# Swaps in an antibody Fv against a YgiT-type zinc finger protein

The target is a YgiT-type zinc finger domain-containing protein from *Halanaerobium*.

Target sequence: MRNFCPECRKEVEYHIEKSVEKKEVRGLEFEYEAERAYCNECGSEIFIPELHDQNLKRIDKAYRDGDSPAHF

Starting Fv, with each chain numbered sequentially: VH: EVQLVESGGGLVQPGGSLRLSCSASGFTFSDYYMHWVRQVPGKGLVWISFTSNDGDETAYADSVRGRFIISRDNAKNTLYLEMNNLRGEDTAVYYCARQGLALEDWGQGTLVTVSS VL: DIQLTQSPDSLAVSLGERATINCKSSQSIYSNAFFQNFINWYQQRPGQPPRLLIHWITFRASGVPDRFSGSGFGTDFTLTITSLQAEDVAIYYCQQADESSDTFGQGTKLEIK

Nothing here was tested at the bench: the structures and all changes in binding are computed predictions.

## VH Y32H

VH Tyr32, in CDR-H1, rests against target Leu28. With histidine there, the mutant ranks about level with the starting design, which remains the reference. His32 gives up Leu28 and only grazes target Pro69, so the tyrosine's contact seems to contribute little.

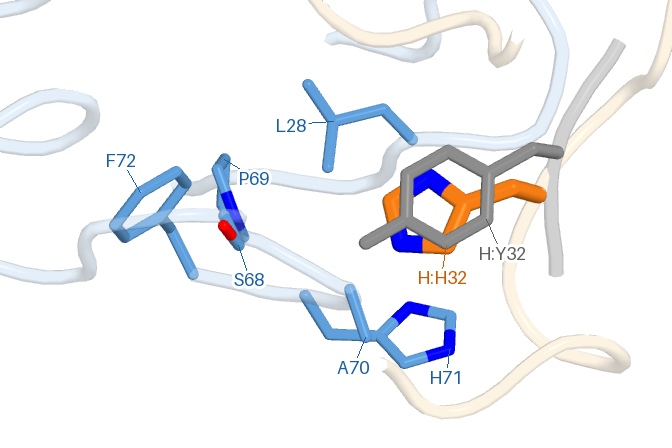
VH Y32H near target Leu28 and Pro69, with the old side chain gray, the new one orange and target residues blue. These views use one predicted model apiece and draw its polar contacts as dashes; a bond that most other predictions lack is treated as absent in the text.

## VH L101M

In CDR-H3, VH Leu101 lies against target Phe30 and Tyr63. Predicted affinity is essentially unchanged by methionine, and leucine stays. Met101 meets the same rings, suggesting that this aromatic patch accepts either a branched or a straight hydrophobic side chain.

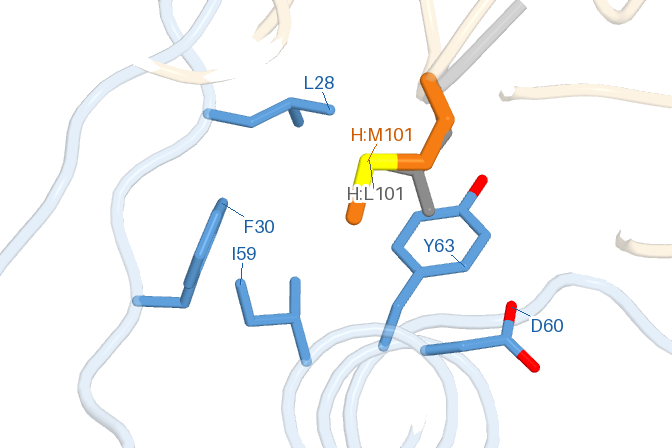
VH L101M with target Phe30, Tyr63 and their neighbours.

## VL F35P

VL Phe35 sits in CDR-L1 and has no consistent contact with the target. The proline mutant ranks better and becomes the reference. Pro35 just brushes target Lys23 and Leu56, too little to explain the result. Proline restricts the backbone, so it may help hold the loop in a useful shape.

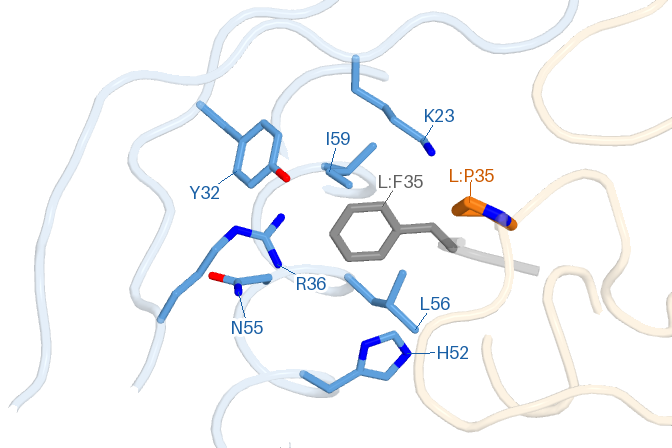
VL F35P with target Lys23, His52, Leu56 and nearby residues.

## VL F59R

The ring of VL Phe59, in CDR-L2, covers Leu56, Lys57 and Asp60 on a target helix. The modelled interaction gets weaker with arginine, so phenylalanine is kept. The mutant cannot be placed reliably on the target. Arginine might in principle pair with Asp60, but it probably covers Leu56 less well and brings a positive charge close to Lys57.

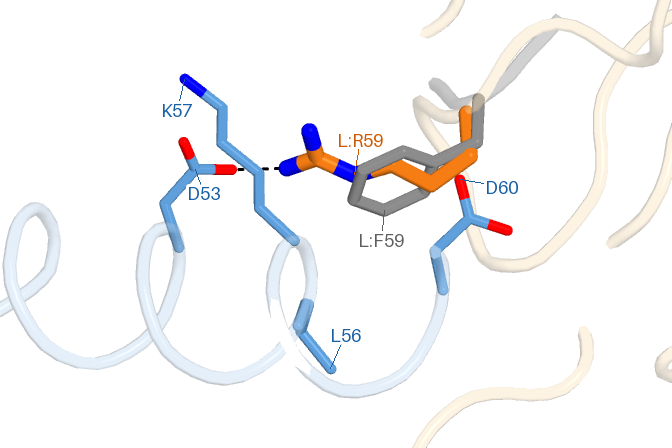
VL F59R beside target Asp53, Leu56, Lys57 and Asp60.

## VH G100I

VH Gly100, in CDR-H3, lightly touches target Val25, Leu28 and Tyr63. Isoleucine brings a large predicted loss and is dropped. No trustworthy binding mode emerges. Although the surroundings are hydrophobic, there may be no room for a branched side chain, or the loop may need glycine's backbone freedom.

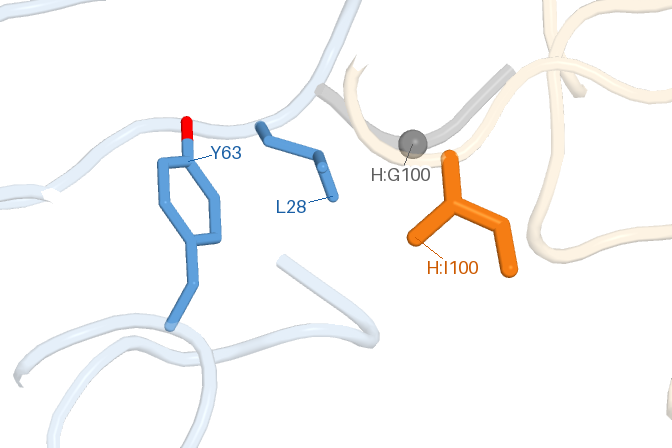
VH G100I with target Leu28 and Tyr63.

## VH G100K

This swap puts lysine in place of the same VH glycine, which skims target Val25, Leu28 and Tyr63. The mutant ranks worse, and Gly100 stays. Lys100 lies against Tyr63, but VH Glu104 stops leaning on that ring and VL Trp56 loses target Leu56. A flexible lysine may fit more easily than isoleucine while still displacing its neighbours.

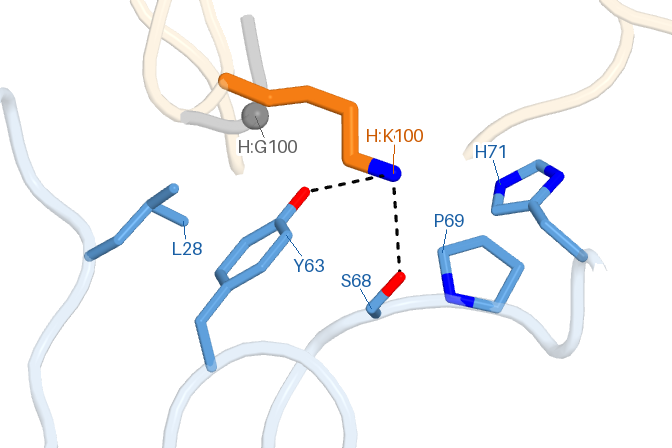
VH G100K with target Leu28, Tyr63, Ser68, Pro69 and His71.

## VH E104A and VL A33G/F34Y

VH Glu104, in CDR-H3, both touches and hydrogen-bonds to target Tyr63. In CDR-L1, VL Ala33 has no lasting target contact, and VL Phe34 grazes target Lys23. Together the three swaps raise predicted affinity, and all pass into the new reference.

The Fv shifts on the target. VL Tyr34 now sits against target Phe47, VL Gln36 hydrogen-bonds to target His52, and VL Trp56 settles on target Val25. VH Ala104 keeps only a faint contact with Tyr63, and VL Gly33 has no steady partner. Better seating of CDR-L1 is a plausible reason, though no single swap can be credited.

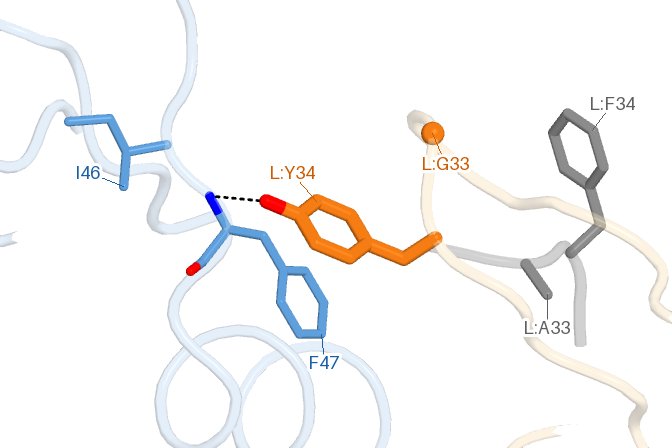
VL A33G/F34Y near target Ile46 and Phe47, with the old binder laid onto the new pose.

## VH Y33E/G100A and VL N32D

VH Tyr33, in CDR-H1, lies over the target loop at Arg26 and Gly27. VH Gly100 skims target Val25, Leu28 and Tyr63, while VL Asn32, in CDR-L1, just reaches target Arg36. This mutant ranks far worse, and none of its swaps is kept. Its placement is too uncertain to show whether the new acids find the arginines. Losing the tyrosine ring or crowding position 100 could each be responsible, but the effects cannot be separated.

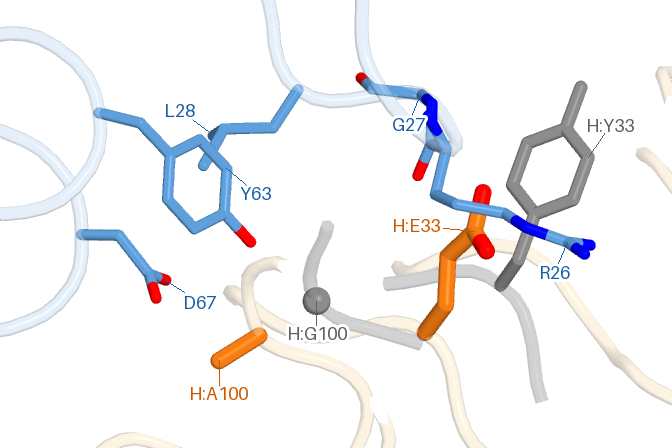
VH Y33E/G100A with target Arg26, Gly27, Leu28, Tyr63 and Asp67.

## VL Q36W

In the reference, VL Gln36 of CDR-L1 hydrogen-bonds to target His52. Predicted affinity falls steeply with tryptophan, so the reference stands. Trp36 loses the hydrogen bond and makes only glancing contact with target Lys23 and His52. The site probably suits a slimmer, polar side chain better than a bulky ring.

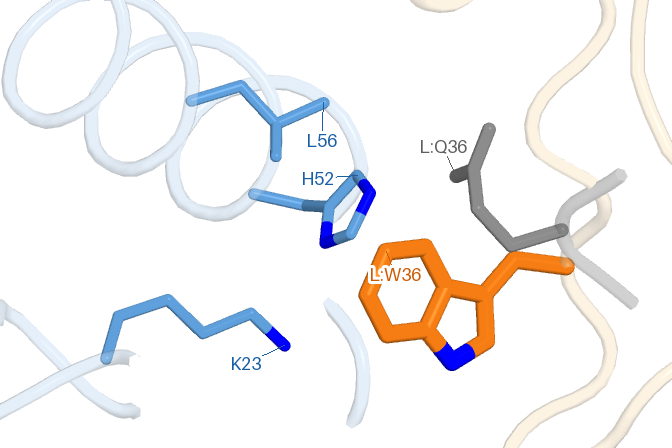
VL Q36W with target Lys23, His52 and Leu56.

## VL Q36E

Here the same VL glutamine, with its hydrogen bond to target His52, becomes glutamate. The modelled interaction gets stronger, making this the new reference. Glu36 forms a salt bridge with target Lys23. Nearby, VL Tyr34 gains a hydrogen bond to target Arg36 and rests on His52, and VL Pro35 comes against target Phe47. Glutamate keeps glutamine's size while complementing the lysine's charge, which likely helps seat the whole loop.

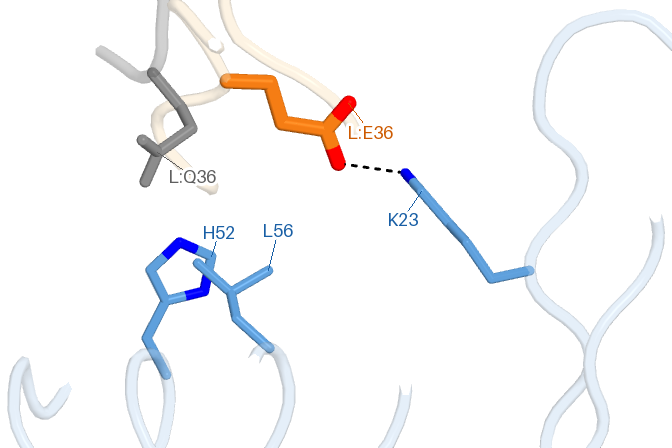
VL Q36E with target Lys23, His52 and Leu56.

## VL S101P

VL Ser101, in CDR-L3, makes a backbone hydrogen bond with target Arg26. The proline swap is a predicted loss and is set aside. Pro101 has no stable contact with the target, and in CDR-L1, VL Tyr34 loses its hydrogen bonds to target Arg36 and Glu45 and its contact with His52. Proline may reshape the CDR-L3 backbone and disturb how the Fv sits more widely.

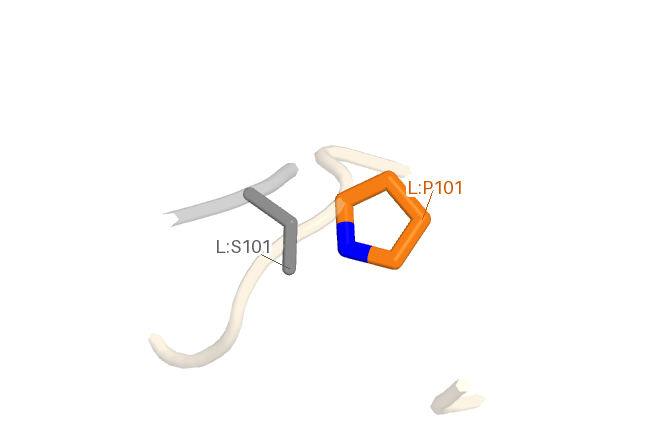
VL S101P, with no target residue close enough to be drawn.

## VL Y34V

VL Tyr34 hydrogen-bonds to target Arg36 and Glu45 and lies against Glu45, Phe47 and His52. With valine the mutant ranks worse, so tyrosine remains. Val34 holds none of these contacts. VL Pro35 also loses Phe47 and its backbone hydrogen bond to His52, and VL Glu36 loses its salt bridge to target Lys23. Tyrosine's reach and hydroxyl appear to anchor this stretch of CDR-L1.

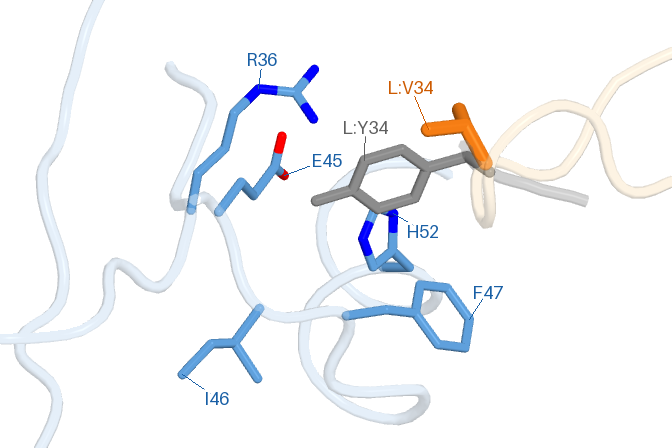
VL Y34V with target Arg36, Glu45, Ile46, Phe47 and His52.

## VH G100N/A104L and VL R60D

VH Gly100 and Ala104 both lightly touch target Tyr63, with the glycine also near target Val25 and Leu28. VL Arg60, in CDR-L2, makes a backbone hydrogen bond with target Arg64. The result is a large predicted loss, and the reference is unchanged. The model finds no dependable arrangement for this complex. Crowding at position 100 would fit the earlier mutants, although either of the other swaps may contribute.

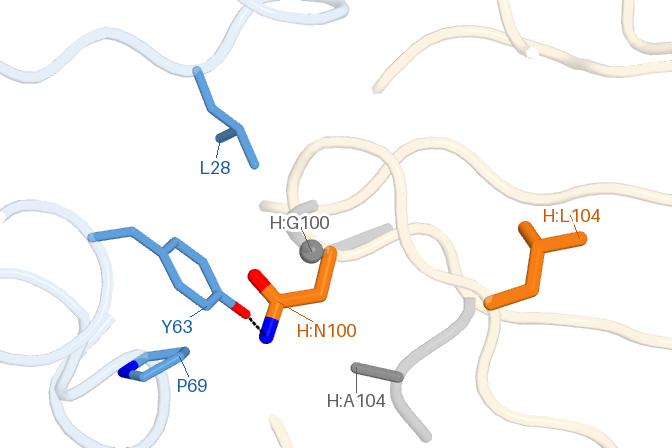
VH G100N/A104L with target Leu28, Tyr63 and Pro69.

## VH F50T and VL S101M/D102R

All three original residues meet target Arg26. VH Phe50, in CDR-H2, lies against it, while in CDR-L3, VL Ser101 makes a backbone hydrogen bond and VL Asp102 a salt bridge. The modelled interaction becomes much weaker, and the swaps are discarded. The mutant's position on the target is uncertain. Removing a ring and reversing a charge probably spoils the arginine's pocket, but the share due to each swap is unknown.

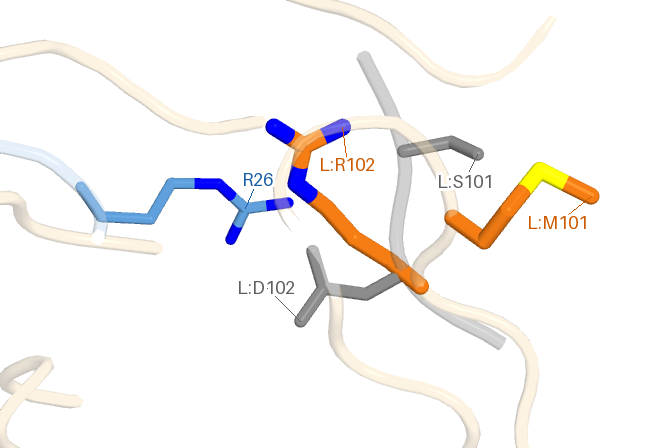
VL S101M/D102R near target Arg26, with the mutant laid onto the earlier design's pose.

## VL S62W

VL Ser62, in CDR-L2, makes only a slight contact with target Arg64. Tryptophan leaves the ranking much as it was, and serine is retained. Trp62 reaches His71 near the target's C-terminus. That end may be too mobile for the added contact to matter.

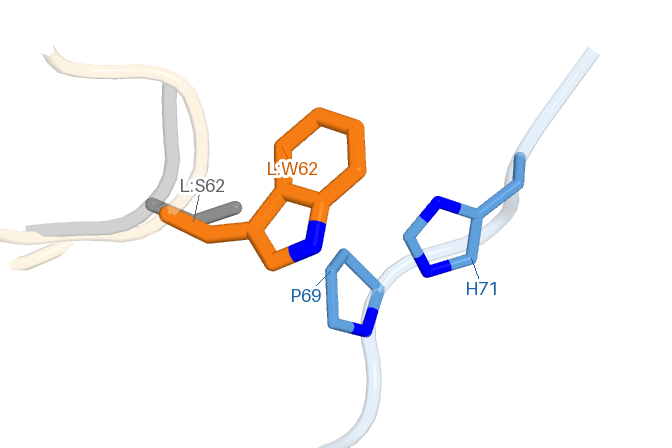
VL S62W with target Pro69 and His71.

## VH E104A and VL A33G/F34Y/F35P/Q36E together

The best design carries these five swaps, four of them consecutive in CDR-L1. It ranks far better than the start, and its interface is predicted with confidence.

Final Fv: VH: EVQLVESGGGLVQPGGSLRLSCSASGFTFSDYYMHWVRQVPGKGLVWISFTSNDGDETAYADSVRGRFIISRDNAKNTLYLEMNNLRGEDTAVYYCARQGLALADWGQGTLVTVSS VL: DIQLTQSPDSLAVSLGERATINCKSSQSIYSNGYPENFINWYQQRPGQPPRLLIHWITFRASGVPDRFSGSGFGTDFTLTITSLQAEDVAIYYCQQADESSDTFGQGTKLEIK

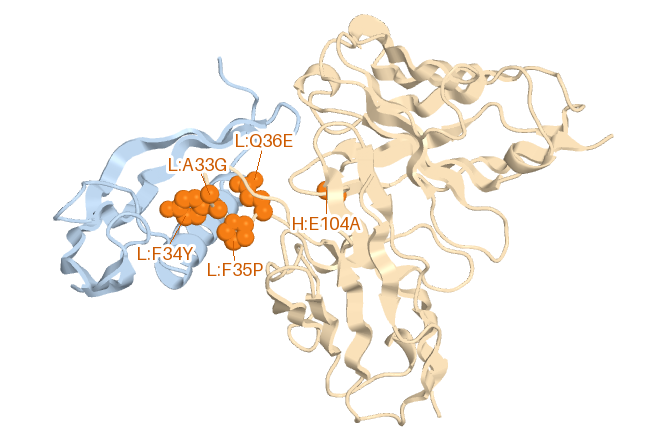
The final complex, with the target pale blue, the Fv pale orange and side chains that differ from the start as orange spheres.

## What the predictions favor on this target

The predictions favor enclosing target Arg26 with rings and polar partners. VH Tyr33 and Phe50 supply the rings, VH Gln99 a hydrogen bond, VL Asp98 and Ser101 backbone hydrogen bonds, and VL Asp102 the opposite charge. Apart from VL Ser101, the positions changed here were altered only in combination, so their individual importance is inferred.

Along the target helix and adjoining strands, the model favors hydrophobic cover. VL Trp56 spans target Lys23, Val25, Leu56 and Ile59, and VL Phe59 covers Leu56, Lys57 and Asp60, with VL His55 hydrogen-bonding to Asp60. Leucine or methionine serves at VH 101, against target Phe30 and Tyr63. Glycine is preferred at VH 100, since every mutant that replaces it ranks worse.

In CDR-L1, the favored pattern is tyrosine at VL 34 reaching target Arg36, Glu45 and Phe47, proline at VL 35, and an acid at VL 36 facing target Lys23. Histidine at VH 32 and tryptophan at VL 62 offer no clear predicted gain. The predictions argue against a small aliphatic residue at VL 34, a bulky ring at VL 36, arginine at VL 59, proline at VL 101 and dismantling the pocket around target Arg26.